# Mutating a nanobody against a DUF7674 family protein

The target is a DUF7674 family protein from Micromonosporaceae: MTTETEFVQAFVDRFPVLRPDYDDHVEDMGELLPHVIFGVGEGFTDRIVDAYLGDDDPLDWRSVLMFFEEHFDRGDRGIDEVLVTSFLDRLPWSNQPGYDLVDQLPEQLRTRFDLLRPTAGATRDS

The starting nanobody is: QVQLQESGGGLVQAGGSLRLSCAASGSISGADLLGWYRQAPGKQRELVAVILSGKPYYADSVKGRFTISRDNAKNTVYLQMDSLRPEDTAVYYCNAVYWGVNGLDYWGQGTQVTVSS

Predicted starting complex, target first:
Amino acid sequence: MTTETEFVQAFVDRFPVLRPDYDDHVEDMGELLPHVIFGVGEGFTDRIVDAYLGDDDPLDWRSVLMFFEEHFDRGDRGIDEVLVTSFLDRLPWSNQPGYDLVDQLPEQLRTRFDLLRPTAGATRDS
Amino acid sequence: QVQLQESGGGLVQAGGSLRLSCAASGSISGADLLGWYRQAPGKQRELVAVILSGKPYYADSVKGRFTISRDNAKNTVYLQMDSLRPEDTAVYYCNAVYWGVNGLDYWGQGTQVTVSS
């Protein structure tokens, strides 16, 4: 079991509201694929953005961001790659709903996000 | 820098077949994840199929009907869609992801697939 696999399992254990999504992913794919479970649409990244946009969502997005910050930049390349490629780089662009979540990123995650999108106000075409 | 362009979409009757192509402007042999996603009107974009470490994975809704493949010599990813259903109607997007500290995520502009009953 890889450390990024263990990270995803720890994340779902900490936020058990995600367990049904985790179970559906494993049923669909036949195994846990850390980068895919965070994917666009019905993945964890969009689920977190939806929680930020919702008022009564049982997923505590603030605690999620702190959980990611606690694990980020701790010398584990696998975990860092999931958080950079499949979470930070898949957050909304400035012309899309939920972009304001970027202003809520803890320090290390925000610093890395700014390296991915160095131009303030950058948008994604279509 | 990789640019992706989908083609092969169109109108087809239920039970029919289509083959989507995704041509890349650069090598895809180094991509960590190659995939197809789709988005129906009013819905979020959803996974259809991915190739990860040379192995194909499929959403349950398309297993047994769709086949993802790649041709590295042509820098092209394919999605063969058989036994099409009206619920497969969507814009289909090609995606290539290169893992790393900088994260590189490329998307095509999409191709419309419409399945009539």

Every structure here is predicted, and every binding outcome is drawn from those predictions rather than from measurement.

## Trial 1: Y to F at position 57

Binder Y57 (numbered sequentially along the chain) sits in CDR2, lying against target E31 and L33 and hydrogen-bonding to E31. With phenylalanine here, the binder is predicted to hold the target less firmly. The variant has no reliable pose, so the starting design remains the parent. Only the hydroxyl is removed, which suggests that the bond to E31 matters.

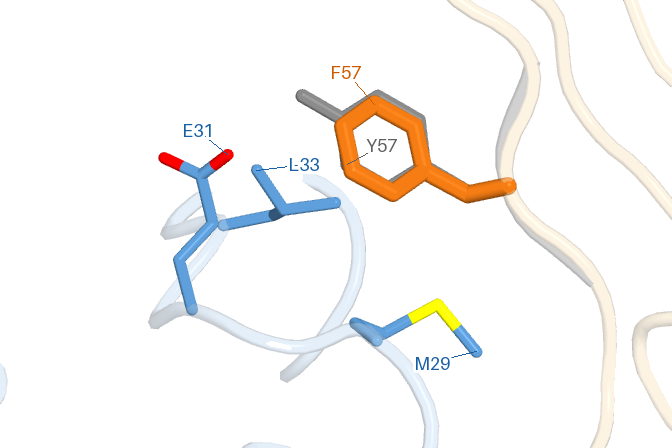
Y to F at position 57, overlaid on the parent's pose, with the old side chain gray, the new one orange and target M29, E31 and L33 blue. The close-ups each come from a single predicted structure, whose polar contacts are dashed; the description keeps to bonds found in a majority of the models.

## Trial 2: N to Q at position 102

In the binder's CDR3, N102 only grazes target V84 and L116. For predicted binding, lengthening it to glutamine is about neutral, and the parent stays. Q102 brushes the same residues, so the longer amide apparently finds nothing new to grip.

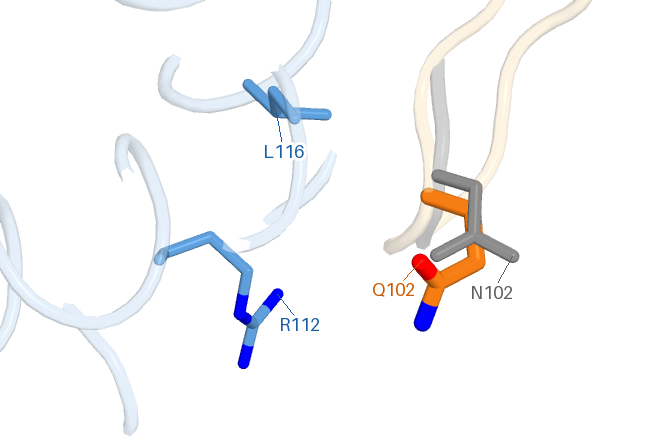
N to Q at position 102, with target R112 and L116.

## Trial 3: L to F at position 33

The binder's own L33, in CDR1, makes light contact with target V36. Should the binder carry phenylalanine here, its affinity is expected to fall. No dependable pose emerges, and the mutation is dropped. A rigid ring may fit this spot less well than a branched chain.

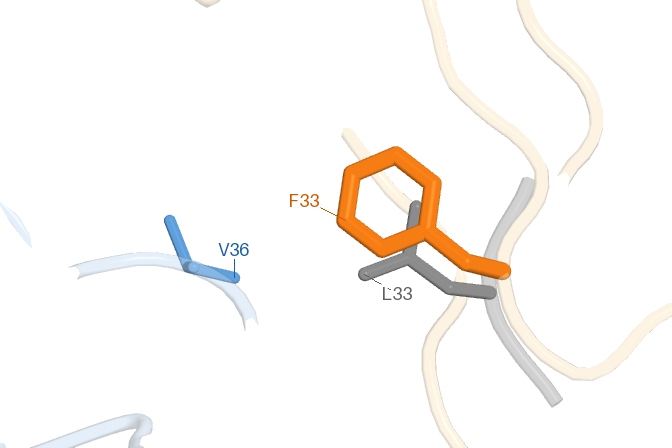
L to F at binder position 33, with target V36.

## Trial 4: L to P at position 33

The same binder leucine, just touching target V36, now becomes proline. What this does to modelled binding is weaken it, so leucine stays. The variant cannot be placed with confidence. Proline has less reach and constrains the backbone, and either change could disturb a fit that suits leucine.

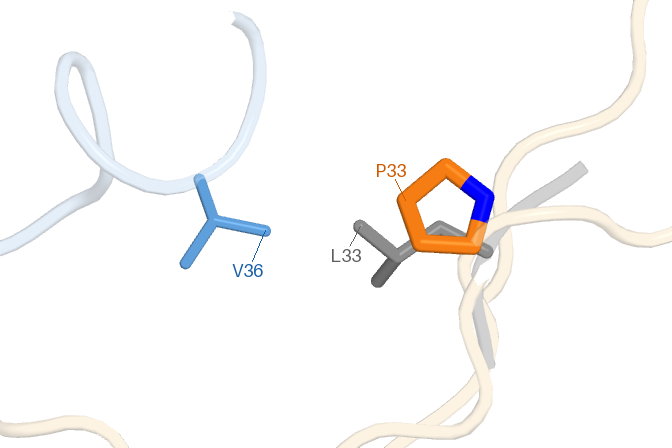
L to P at binder position 33, overlaid on the parent's pose, with target V36.

## Trial 5: N to I at position 95

Binder N95, at the base of CDR3, is in marginal contact with target R90. For the isoleucine variant, predicted binding deteriorates, and the parent is kept. The new contacts are uncertain, but a branched hydrocarbon may be a poor substitute for a small polar amide beside a charged arginine.

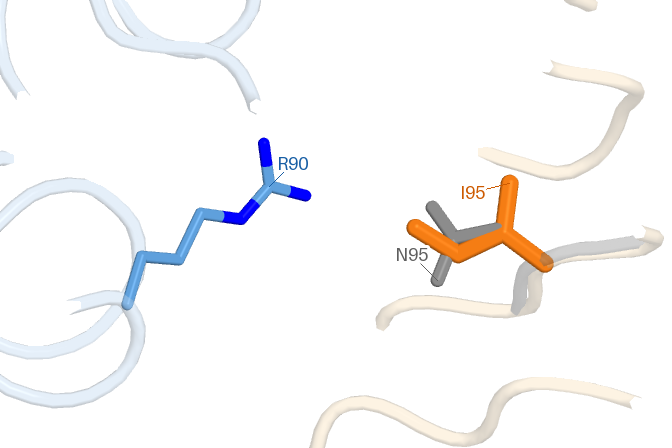
N to I at position 95, overlaid on the parent's pose, with target R90.

## Trial 6: G to R at position 100

G100 in the binder's CDR3 skims target E81, V84 and T85. Arginine here is a predicted loss for binding and is not kept. Despite the nearby acid, the variant finds no convincing pose. The loop may need glycine's small size or backbone freedom to approach the target.

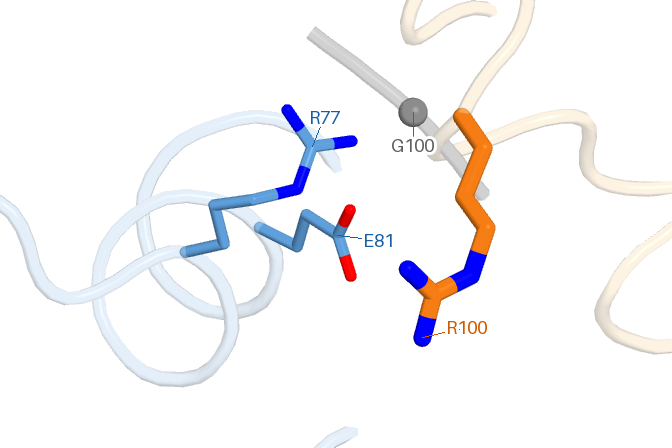
G to R at position 100, with target R77 and E81.

## Trial 7: Y to E at position 58

Binder Y58, in CDR2, lightly touches target D28 and M29. With glutamate in its place, the modelled binder holds the target less firmly, so tyrosine stays. There is no trustworthy pose to inspect. Repulsion from D28 is one possible cause, and loss of the ring's support for CDR2 is another.

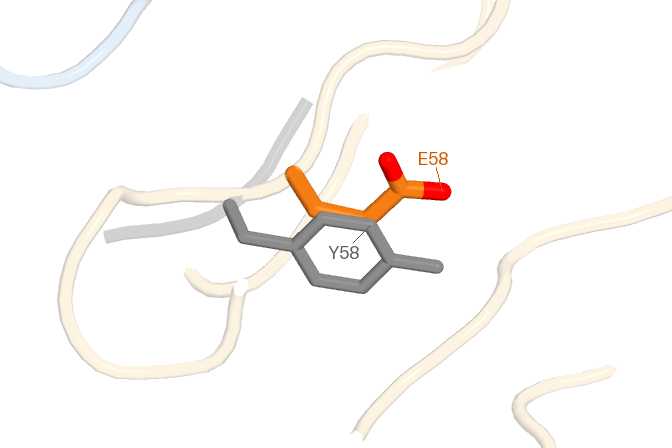
Y to E at position 58, with no target residue near enough to draw.

## Trial 8: N to L at position 95

Leucine replaces binder N95, which sits just within reach of target R90. For binding, the mutation is computed to be detrimental, and it is discarded. The pose is again unresolved. Since leucine and isoleucine both do worse, the trouble probably lies in losing the small polar group, wherever the replacement branches.

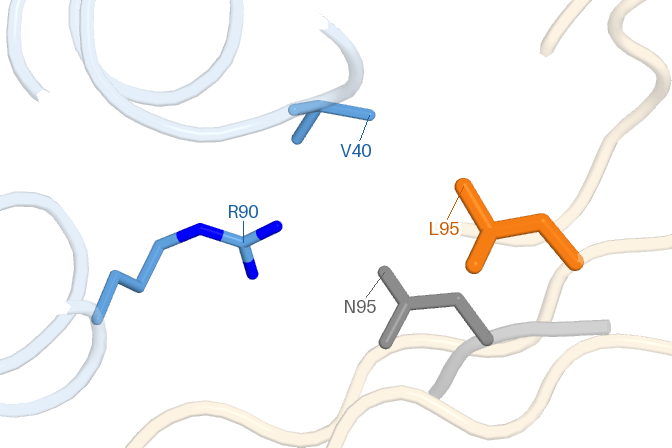
N to L at position 95, with target V40 and R90.

## Trial 9: V to E at position 101

Binder V101, in CDR3, makes glancing contact with target V84 and R112. Should the binder carry glutamate here, its predicted affinity holds roughly steady, leaving the parent unchanged. E101 hydrogen-bonds to R112 through its backbone. No salt bridge appears, which may be why the added charge brings no clear benefit.

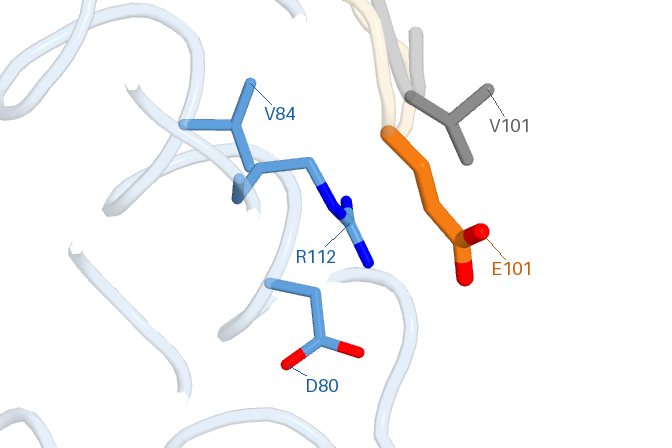
V to E at position 101, with target D80, V84 and R112.

## Trial 10: Y to N at position 57

Asparagine replaces binder Y57, which rests on target E31 and L33 and hydrogen-bonds to E31. The predicted effect is to weaken binding, and tyrosine is retained. No well-defined complex results. Asparagine can donate a hydrogen bond, but it is probably too short to reproduce tyrosine's bond or its packing.

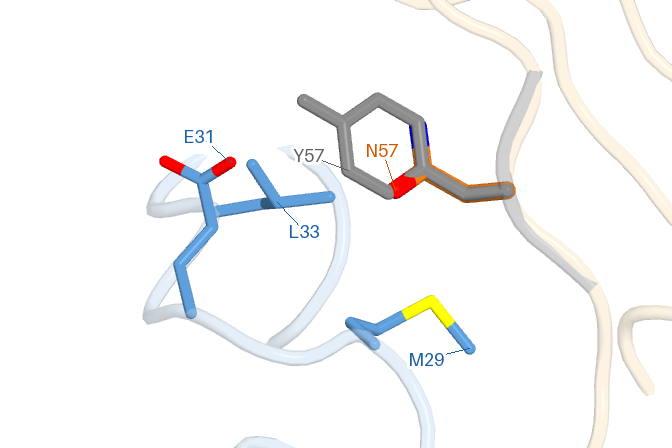
Y to N at position 57, overlaid on the parent's pose, with target M29, E31 and L33.

## Trial 11: G to K at position 100

Binder G100, in faint contact with target E81, V84 and T85, becomes lysine. For this variant, binding is expected to deteriorate, so glycine stays. As with arginine, the pose is uncertain, and the inference is that a long, positive side chain is hard to accommodate here.

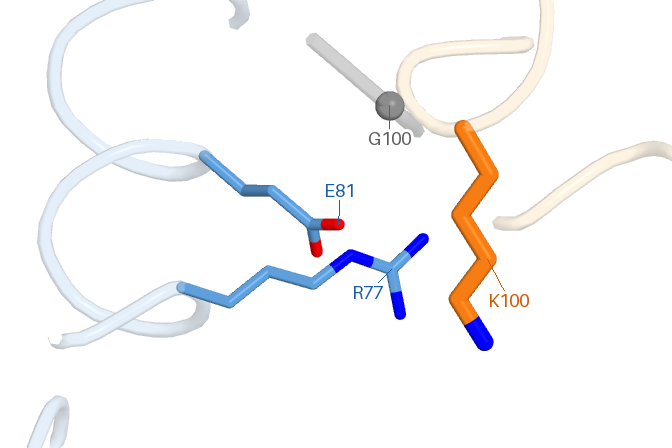
G to K at position 100, with target R77 and E81.

## Trial 12: W to F at position 99

W99 in the binder's CDR3 lies against target H35 and T85 and hydrogen-bonds to H35. Phenylalanine here is a predicted gain for binding, and this variant becomes the parent.

F99 still rests on H35 but gives up the hydrogen bond and the packing against T85. Meanwhile, binder D105 now packs against its salt-bridge partner, target R90. The local losses do not explain an improvement, though the smaller ring may let CDR3 settle better as a whole.

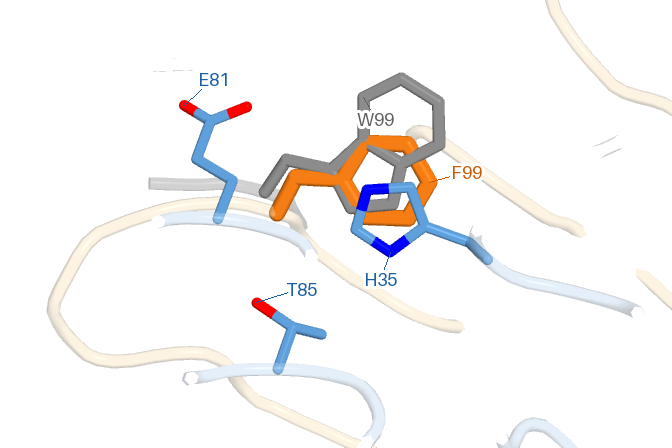
W to F at position 99, with target H35, E81 and T85.

## Trial 13: A to V at position 59

Binder A59, in CDR2, only just reaches target M29. With valine here, the binder is predicted to hold the target more firmly, and the mutation joins F99 in the parent.

V59 presses against target D28, while binder Y37 loses its packing on target V40. Valine's extra methyl groups plausibly fill a gap beside the helix carrying D28 without adding charge, and that seems to outweigh the lost contact.

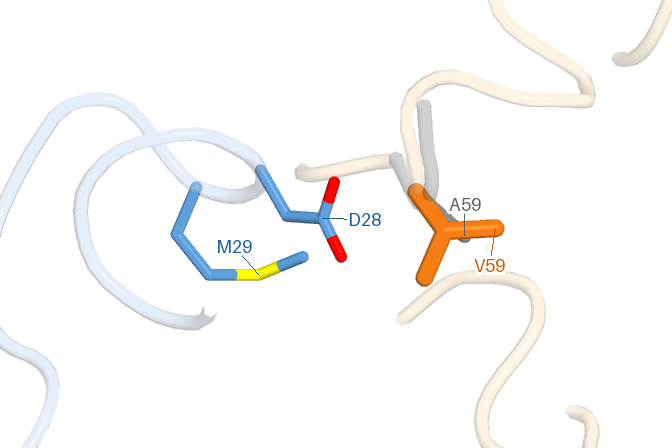
A to V at position 59, with target D28 and M29.

## Trial 14: F to D at position 99

Aspartate replaces the parent's F99, whose ring leans on target H35. For predicted binding, this is severely detrimental, and F99 stays. The variant has no credible pose. Aspartate removes the aromatic surface that both tryptophan and phenylalanine offer H35 and brings a negative charge near target E81, and either could contribute.

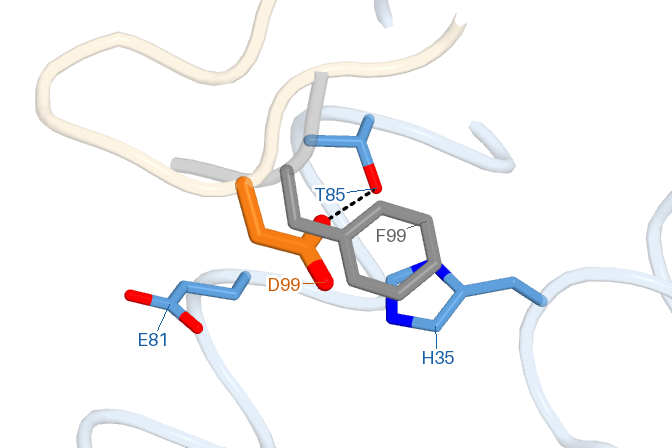
F to D at position 99, with target H35, E81 and T85.

## Trial 15: V to L at position 101

In the current parent, the backbone of V101 hydrogen-bonds to target R112. Should the binder carry leucine here, its affinity is predicted to rise. The mutation is carried forward with V59 and F99.

L101 keeps the backbone bond and adds packing against target D80 and E81, while binder D105 gains a salt bridge to target R124. Leucine probably reaches a surface that valine falls short of. Glutamate has the length too, but its charge would suit those acidic neighbours less well.

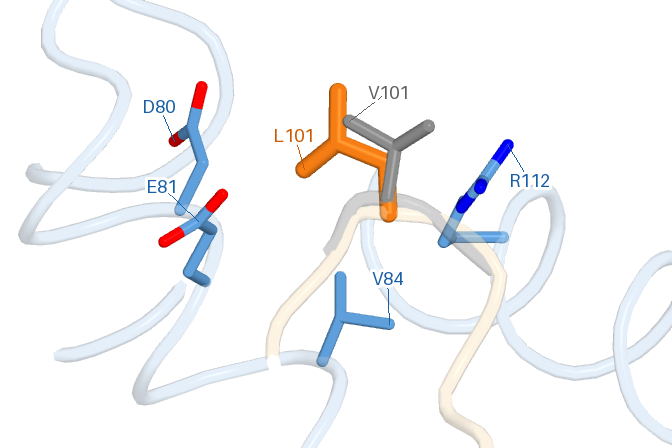
V to L at position 101, with target D80, E81, V84 and R112.

## Trial 16: G to R at position 100

Arginine is now tried in a parent whose G100 makes a backbone hydrogen bond to target T85. What it does to computed binding is weaken it greatly, and the parent stands.

R100 makes no consistent contact with the target. Its neighbour L101 also loses both its packing on target D80 and its backbone bond to target R112. This suggests that a long side chain pushes this stretch of CDR3 out of place.

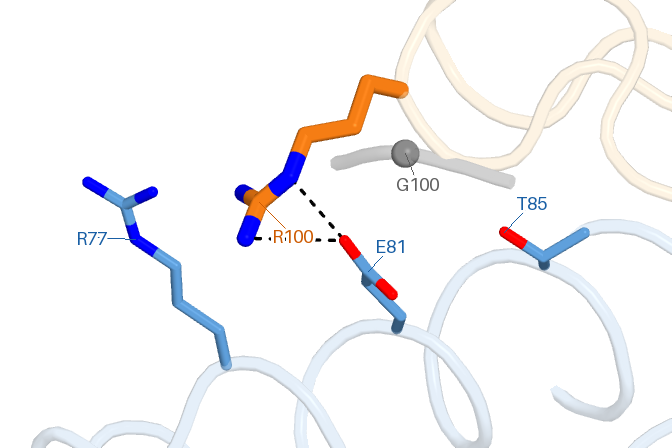
G to R at position 100, with target R77, E81 and T85.

## Trial 17: Y to W at position 57

The parent's Y57 lies across target M29, E31 and L33 and hydrogen-bonds to E31. For the tryptophan variant, predicted binding deteriorates sharply, so tyrosine is kept.

W57 covers the same residues but lacks the hydrogen bond. Elsewhere in the binder, V59 loses its packing on target D28, D60 its backbone bond to D28, and L101 its packing on target E81. The larger ring may shift the whole binder. Of the residues tried here, only tyrosine seems to combine the right size with a well-placed donor.

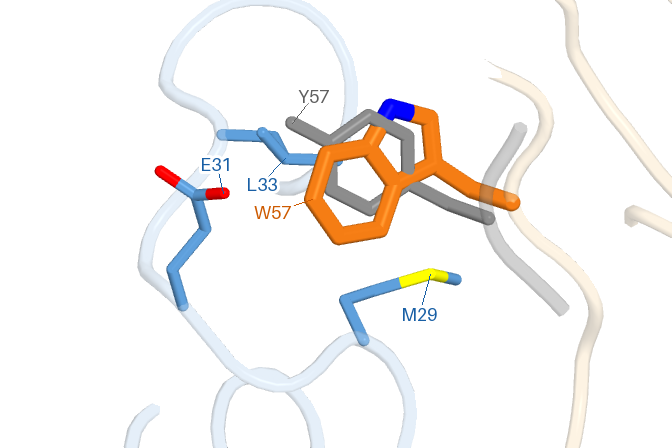
Y to W at position 57, with target M29, E31 and L33.

## The best design

The best design comes from trial 15 and carries A to V at position 59, W to F at position 99 and V to L at position 101. It is predicted to bind far better than the start, with moderate confidence in the modelled interface.

Its sequence is: QVQLQESGGGLVQAGGSLRLSCAASGSISGADLLGWYRQAPGKQRELVAVILSGKPYYVDSVKGRFTISRDNAKNTVYLQMDSLRPEDTAVYYCNAVYFGLNGLDYWGQGTQVTVSS

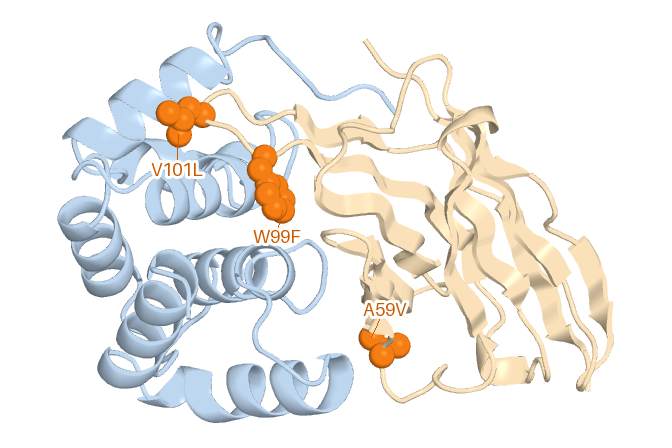
The whole final complex, with the target pale blue, the binder pale orange and the mutated side chains V59, F99 and L101 as orange spheres.

## What this target wants from a binder

In the binder's CDR2, the predictions favor tyrosine at 57, to cover target M29, E31 and L33 and bond to E31, and a compact hydrophobic valine at 59 against target D28. In CDR3 they favor phenylalanine at 99 on target H35, glycine at 100 with its backbone bonded to target T85, and an uncharged leucine at 101 reaching target D80 and E81.

Other modelled contacts come from positions the trials leave untested. Binder D105 pairs with target R90 and R124, and binder K55 with target E31. The framework also takes part, with binder Y37, R45 and W107 around target V40, and binder L47 on target M29.

The predictions argue against phenylalanine, asparagine or tryptophan at binder position 57, long positive side chains at 100, and an acid in place of the ring at 58 or 99. They also prefer leucine to phenylalanine or proline at 33, and asparagine to branched hydrocarbons at 95, so a light contact does not mean a position is free to change. The mutations they favor are modest adjustments in the size of side chains that are already hydrophobic.